# Shaping a nanobody interface against a DUF6894 protein

The target is a DUF6894 domain-containing protein from Mesorhizobium, and the binder is a nanobody (VHH) of 122 residues.

Target sequence: MALYYFDVRDNDRLFPDDEGTRLAGGLNAARAEAFAALADYVREIAPPDRRCCLAIEVRDEHSQPILKATMTFEFELIGRQI

Starting nanobody: QVQLVESGGGMVQPGGSLRLSCAASGFTFEIKYMSWVRRAPGKGPEWVSTIGVFGGRAYYADSVKGRFTISRDNAKNTLYLQMNSLKPEDTALYYCARQKRLSGRSGEYDHWGQGTQVTVSS

The two are predicted to dock like this:
């Protein structure tokens, strides 16, 4: 079991994870957790007007960044809109 | 030192309304799935409602759908449950609960409040 921290970034806003999560399976487990969280969080946000960047920034037990999972999402109206 | 403190319970007549609050501290509230779980006399815990991260989607048990509204105020680190059209069957100790995992809506909780009593009787 190793301790990982999963900070959430919503565009320019950072929501730090001060507690961390212990995972068996090392970096592969941290990657899987970040992917699952990111997928779930995308379903929770309202559709953006133009562009959305949502990321999970993973740190190891020494607070060193080791992985960033990012989803960039654009919503564009096509044609004449008011 | 995660803390969840419920309030707003009380005694009401059938058809009445109550608003429960849960003050959260010691963690980054916005990125946690939060739930209400109730325990009626002589029964085990029953899931009531869950709200997703940020301004997330609300999920409800069939028994409360249409009558209860879960919400969160991330600026105040507070979870709410608006309860309308209350029935005697809603009588229970209501707990605020935090989901254990960052991902998913697992139904597995790592922190609970002490509960607030709701009593619906004539």
């Amino acid at each position: 079991m190793a301790l990982y921290y999963f900070d959430v970034r919503d565009n320019d806003r950072l929501f730090p994870d001060d507690e961390g999560t212990r995972l068996a399976g090392g970096l592969n487990a941290a990657r899987a957790e970040a992917f699952a969280a990111l997928a779930d969080y995308v379903r929770e946000i309202a559709p953006p007007d133009r562009r959305c960047c949502l990321a999970i920034e993973v740190r190891d037990e020494h607070s060193q960044p080791i992985l960033k999972a990012t989803m960039t999402f654009e919503f564009e109206l096509i044609g004449r809109q008011i | 030192q995660v803390q969840l403190v419920e309030s707003g319970g009380g005694m009401v007549q059938p058809g009445g309304s109550l608003r429960l609050s849960c003050a959260a501290s010691g963690f980054t509230f916005e990125i946690k799935y939060m739930s209400w779980v109730r325990r009626a006399p002589g029964k085990g815990p029953e899931w009531v409602s869950t709200i997703g991260v940020f301004g997330g989607r609300a999920y409800y048990a069939d028994s409360v759908k249409g009558r209860f509204t879960i919400s969160r105020d991330n600026a105040k680190n507070t979870l709410y449950l608006q309860m309308n059209s209350l029935k005697p069957e809603d009588t229970a100790l209501y707990y605020c609960a935090r989901q254990k995992r960052l991902s998913g809506r697992s139904g597995e909780y790592d922190h609970w409040g002490q509960g607030t009593q709701v009593t619906v009787s004539s």

The site combines a target helix, carrying E33, A37, D40, Y41, R43 and E44, with strands that supply the hydrophobic residues F6, V8, F15 and L54. A target loop adds P16 and the acidic run D17, D18 and E19. The nanobody meets this surface with its three binding loops, CDR1, CDR2 and CDR3. Residues are numbered sequentially along each chain, without an antibody numbering scheme.

All structures and effects on binding described here are computed predictions, not laboratory measurements. Each round makes substitutions in the best design so far, called the parent, and is judged against it.

## CDR2 and the target helix

Round 1 makes V53→I + R57→I. In the starting binder, V53 rests against target Y41 and E44, and R57 has a backbone hydrogen bond to E44. Predicted binding is improved, and this design becomes the parent. I53 keeps the Y41 contact and adds a backbone hydrogen bond to E44, while I57 and binder F54 both settle against E44. The loop seems to fit the helix more closely, although neither substitution can be credited alone.

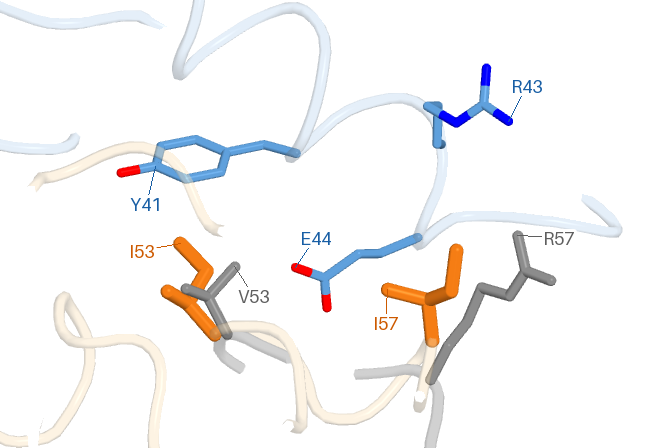
V53→I + R57→I beside target Y41, R43 and E44, with old side chains in gray, new ones in orange and target residues in blue. Each close-up shows one of several predicted models, with close polar atoms joined by dashes; only those that persist from model to model count as bonds in the text.

Round 2 tries I53→F + R98→K. Binder I53 lies against target Y41, and R98, in CDR3, forms a salt bridge with target E19. The calculation strongly disfavors the pair, and the parent stays. F53 touches Y41 and E44, and K98 keeps the salt bridge, but binder F54 loses its contacts with E44. A bulky ring at 53 may displace its neighbor, though the lysine could also contribute.

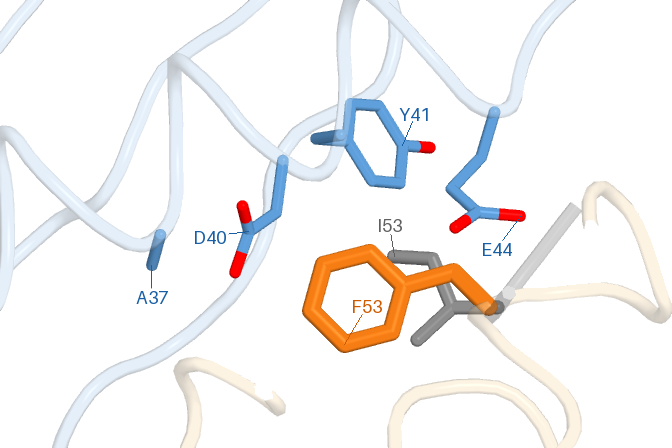
I53→F near target A37, D40, Y41 and E44.

Round 3 combines F27→R + F54→N. Binder F27 only grazes target E19, whereas F54 sits among target Y41, E44 and L54. Predicted affinity is far lower. No reliable placement of the binder emerges, so the new contacts cannot be described. Replacing two aromatic rings with polar groups plausibly removes packing at the interface, within the nanobody, or both.

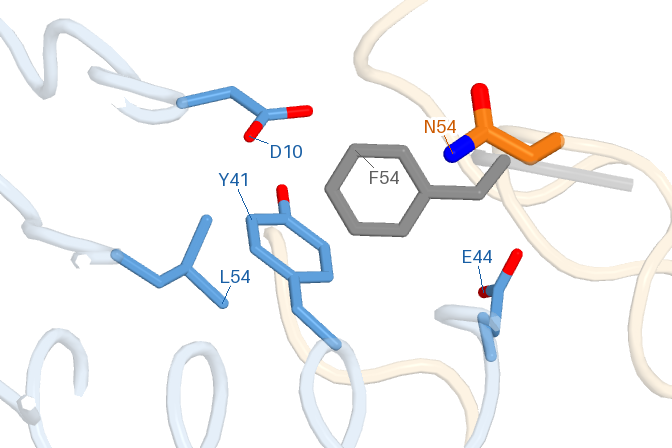
F54→N with target D10, Y41, E44 and L54.

## The hydrophobic surface from F15 to Y41

Round 4 makes I31→Y in CDR1, where the isoleucine contacts target V8, F15 and D17. The substitution is predicted to be harmful. Y31 still touches V8 and F15, reaches target Y41 and hydrogen-bonds to target D10. However, binder F54 loses its packing with target Y41 and L54. The larger ring may be gaining its contacts at the expense of CDR2, so a new hydrogen bond need not mean a net gain.

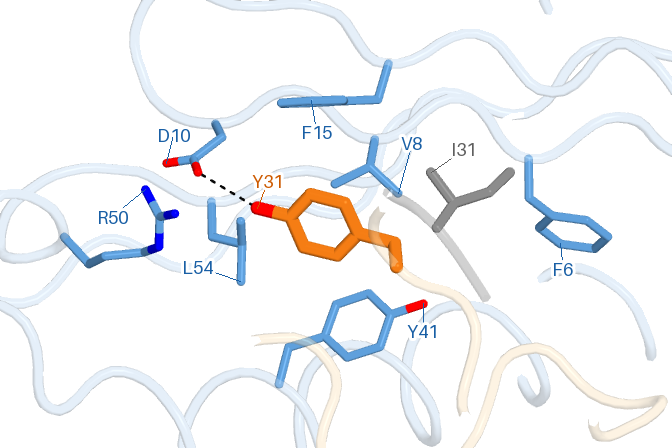
I31→Y among target V8, D10, F15 and Y41.

Round 5 tests I53→M + I57→R, replacing isoleucines that lie against target Y41 and E44, respectively. Predicted binding is reduced. M53 and R57 touch those same partners, but the backbone hydrogen bonds from binder positions 53 and 54 to E44 disappear, and binder Y33 no longer rests on Y41. The more flexible side chains may hold the loop less precisely.

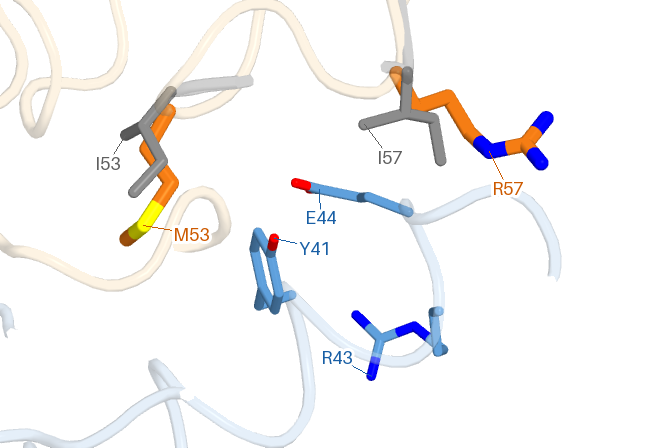
I53→M + I57→R beside target Y41, R43 and E44.

## CDR3 and CDR2 along the helix

Round 6 introduces L102→P in CDR3. The leucine contacts target F6 and A37 and makes backbone hydrogen bonds to target E33 and Y41. Predicted affinity is higher, and the proline is carried forward. P102 nestles against target F6, T21 and E33 and retains the bond to Y41, while binder S103 gains hydrogen bonds to E33. Proline restricts the backbone, and here it probably steadies a shape that suits the site while still offering a nonpolar surface.

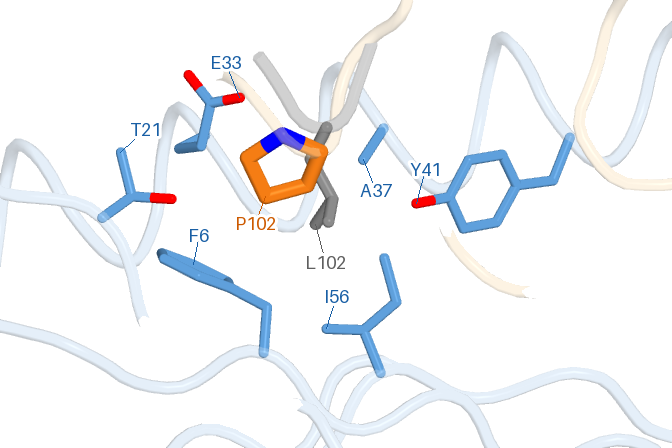
L102→P among target F6, T21, E33, A37 and Y41.

Round 7 pairs G56→R + R98→H. Binder G56 has a backbone hydrogen bond to target E44, and R98 has its salt bridge to target E19. The combination is disfavored by the calculation. R56 keeps the backbone bond and leans on E44, but H98 makes only a hydrogen bond to E19, and binder K32 takes over the salt bridge. The cost could come from losing either the arginine at 98 or the backbone freedom of glycine at 56.

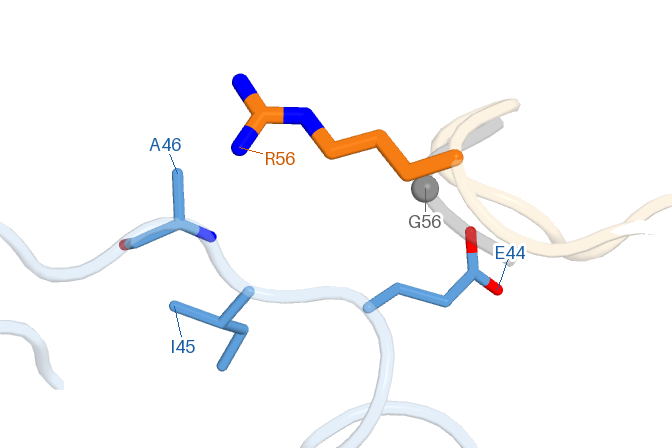
G56→R near target E44, I45 and A46.

Round 8 makes F54→L, changing the ring that contacts target Y41, E44 and L54. Predicted binding is greatly reduced. The binder's leucine still meets Y41 and E44 but fails to reach target L54, and binder Y33 and P102 lose contacts with Y41. Hydrophobic character alone appears insufficient, and the reach and flat face of phenylalanine probably matter.

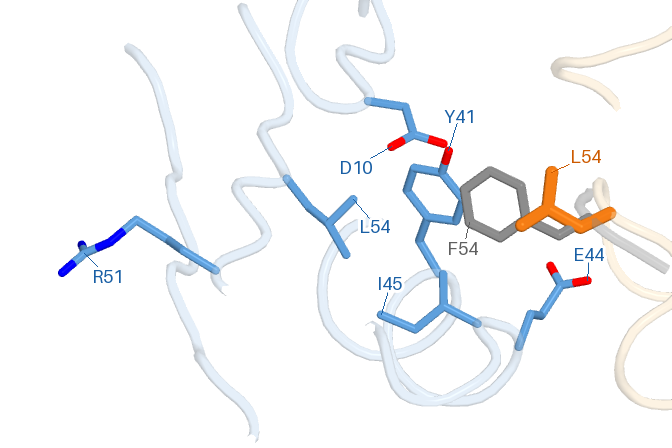
Binder F54→L beside target Y41, E44, I45 and L54.

Round 9 tries R101→K at a binder residue that lies against target E33 and forms a salt bridge with it. Predicted binding is essentially unchanged, and the parent keeps its arginine. K101 touches E33 without the salt bridge, which suggests that this ion pair contributes little.

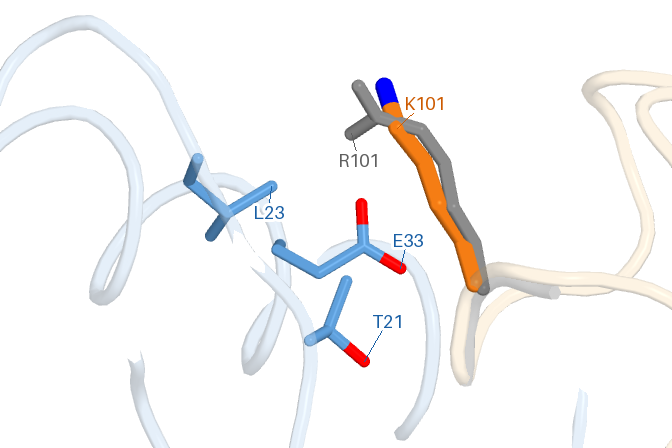
R101→K near target T21, L23 and E33.

## In and around CDR1 and CDR2

Round 10 makes M34→I at a binder position with no persistent target contact. The substitution is predicted to be harmless but brings no clear gain, so it is not kept. I34 also stays out of the interface, and the nanobody seems to accommodate either hydrophobic side chain.

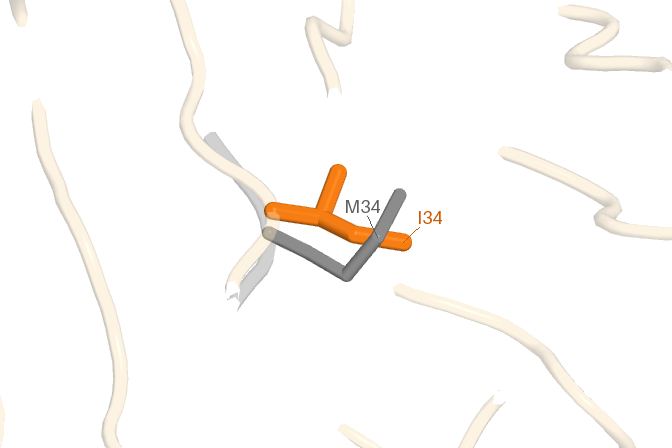
M34→I, with no target residue close enough to be drawn.

Round 11 tests I53→M by itself, at the isoleucine that touches target Y41 and bonds through its backbone to target E44. Predicted affinity is much lower. M53 preserves both interactions and even reaches target V8, yet binder F54 parts from target L54 and binder G55 loses its backbone bond to E44. As with phenylalanine here, a longer side chain seems to disturb the neighboring residues.

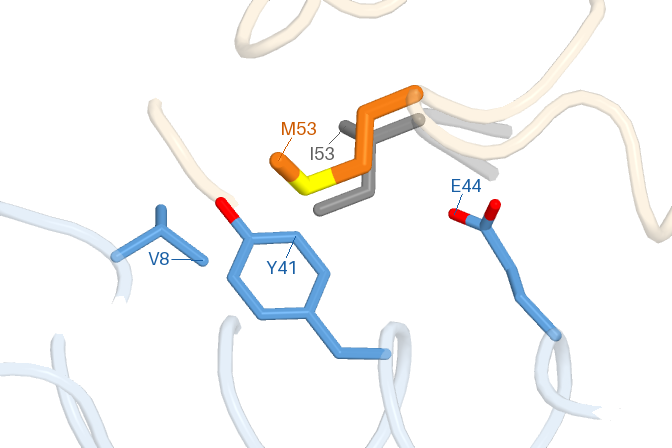
I53→M with target V8, Y41 and E44.

Round 12 introduces F27→L, where the binder's ring makes only glancing contact with target E19. The change is predicted to be harmful. L27 is just as peripheral, but binder T28 loses its contact with target F15 and its hydrogen bond to the backbone of target P16. F27 probably supports the shape of CDR1, so a residue can matter while hardly touching the target.

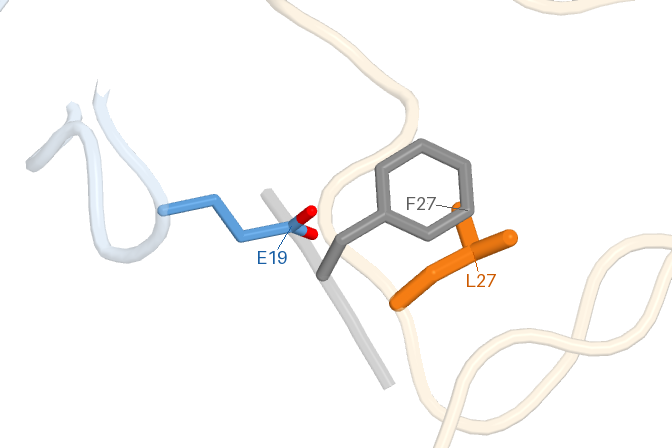
F27→L near target E19.

Round 13 makes K32→Y, replacing a binder lysine that has no consistent target partner in the parent. The calculation favors it, and it joins the parent. Y32 hydrogen-bonds to target E19. Binder R101 also leaves target E33, forming a salt bridge with target D17 and hydrogen bonds with target F6 and T21. The stiffer tyrosine may present a donor to E19 more reliably than lysine does, and the shift in CDR3 may add to the benefit.

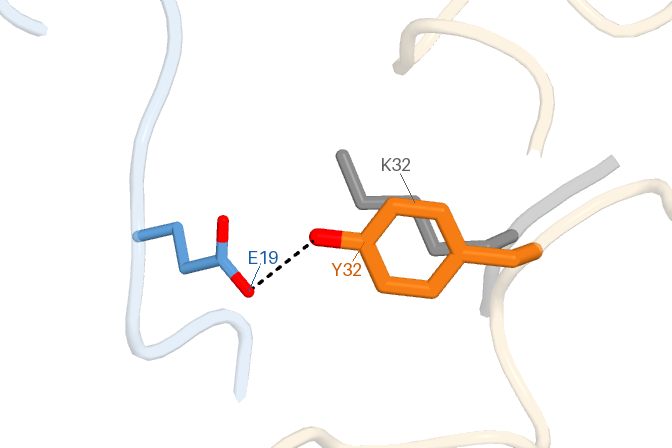
K32→Y beside target E19.

Round 14 tries I53→K, again at the side chain lying against target Y41. Predicted binding is sharply reduced. K53 retains the backbone bond to target E44 but gives up Y41, and binder F54 loses packing with target E44 and L54. Although the site is rich in acidic residues, this spot appears to need a compact nonpolar group more than a positive charge.

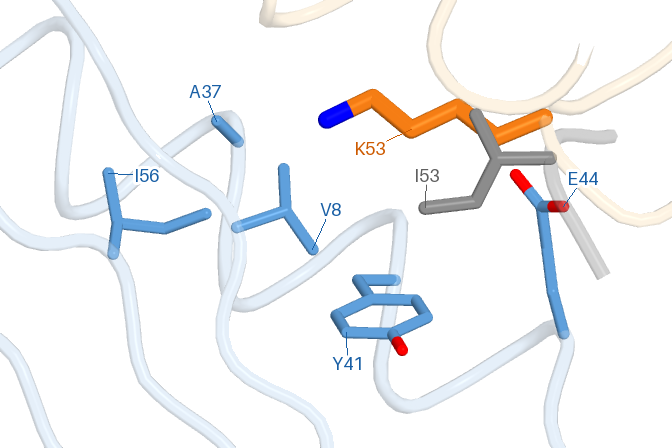
I53→K among target V8, A37, Y41 and E44.

## CDR1 at F15 and P16

Round 15 combines I31→H + I57→R. Binder I31 contacts target V8, F15 and D17, and I57 rests on target E44. The pair is predicted to be very harmful. H31 touches target F15 and P16 and bonds to the P16 backbone, but leaves V8 and D17, while binder T28 loses its own bond to P16. R57 trades E44 packing for a hydrogen bond to the backbone of target R43. The new polar contacts seem a poor exchange for the lost packing, though the two effects cannot be separated.

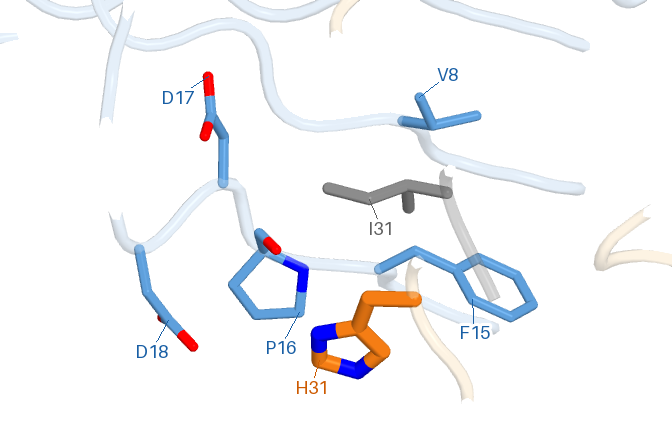
I31→H with target V8, F15, P16 and D17.

Round 16 tests T28→G + I31→W. Binder T28 touches target F15 and bonds to the backbone of target P16, while I31 spans target V8, F15 and D17. Predicted affinity is far lower. G28 makes no lasting contact, W31 lies on F15 and P16 without touching V8, and binder I53 and F54 lose their backbone bonds to target E44. Tryptophan may be too bulky for the space that isoleucine fills, but removing the threonine could be just as costly.

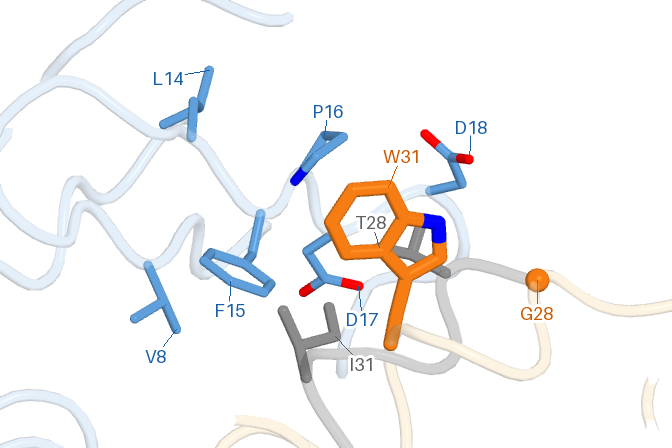
T28→G + I31→W near target V8, F15, P16 and D17.

## The CDR2 turn around E44

Round 17 makes G55→R at a binder glycine whose backbone hydrogen-bonds to target E44. The calculation strongly disfavors it. R55 touches target E44 and I45 and bonds to the backbones of target R43 and E44, but binder F54 loses its Y41 contact and its bond to E44. Glycine probably permits a turn that seats F54, and the arginine's own contacts do not appear to compensate.

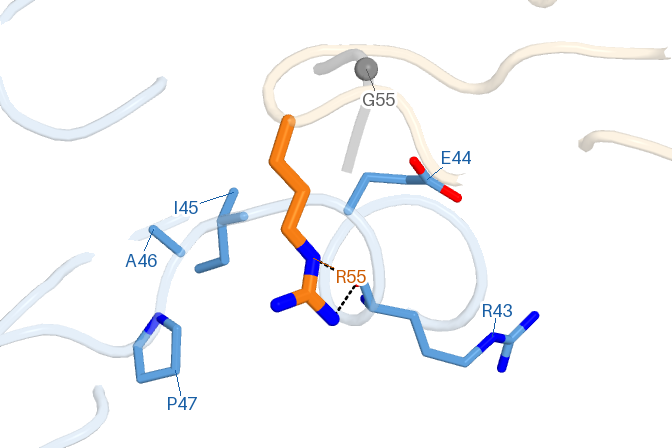
G55→R beside target R43, E44 and I45.

Round 18 repeats F54→L, now in the parent containing Y32, where the ring still meets target Y41, E44 and L54. Predicted binding is again greatly reduced. The leucine keeps Y41 and E44 but misses target L54, and binder P102 loses its contact with target A37 and its bond to Y41. The same result in two parents strengthens the inference that this position needs the ring.

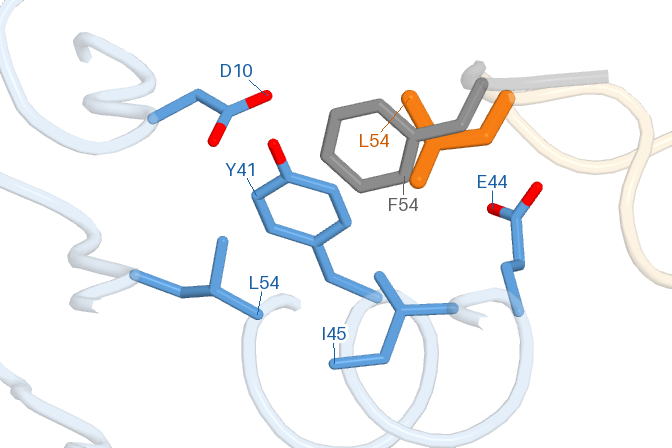
Binder F54→L with target D10, Y41, E44, I45 and L54.

Round 19 pairs F27→L + F54→P, changing the binder ring that skims target E19 and the one that sits among target Y41, E44 and L54. Predicted affinity is much lower. L27 remains marginal, P54 has no stable target contact, and binder I53, G55 and G56 all lose their backbone bonds to E44. Proline probably distorts this turn as well as removing the ring, although F27→L was also disfavored alone.

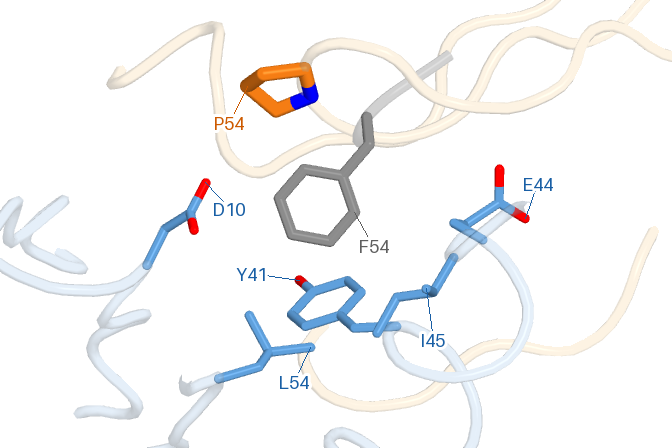
Binder F54→P near target Y41, E44, I45 and L54.

## The whole interface

The best design is the one from round 13, carrying V53→I + R57→I + L102→P + K32→Y. Its predicted binding is greatly improved over the start, and its interface is modelled with confidence.

Final nanobody: QVQLVESGGGMVQPGGSLRLSCAASGFTFEIYYMSWVRRAPGKGPEWVSTIGIFGGIAYYADSVKGRFTISRDNAKNTLYLQMNSLKPEDTALYYCARQKRPSGRSGEYDHWGQGTQVTVSS

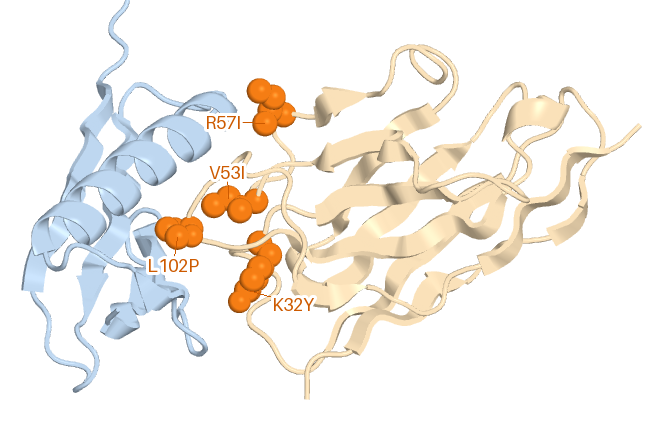
The whole final complex, with the target in pale blue, the binder in pale orange and side chains that differ from the start as orange spheres.

The predictions favor a binder whose CDR2 fits closely around target Y41 and E44. That means a compact, branched hydrophobic residue at 53, phenylalanine at 54 to reach target L54, and glycine at 55 and perhaps 56, so that the backbone can hydrogen-bond to E44. Isoleucine at 57 belongs to this arrangement, though its contribution was never isolated.

In CDR1, the calculation favors isoleucine at 31 against target V8 and F15, and tyrosine at 32 to join binder R98 at target E19. Binder F27 appears to hold T28 against target F15 and P16. In CDR3, proline is favored at 102, against target F6, T21 and A37, while binder positions 101 and 34 each tolerate a conservative change.

The predictions argue against long, bulky or charged side chains at binder position 53, rings at 31, arginine in place of the turn glycines, and removal of either F27 or F54. On this target, a substitution that gains contacts of its own is often disfavored when its neighbors lose theirs.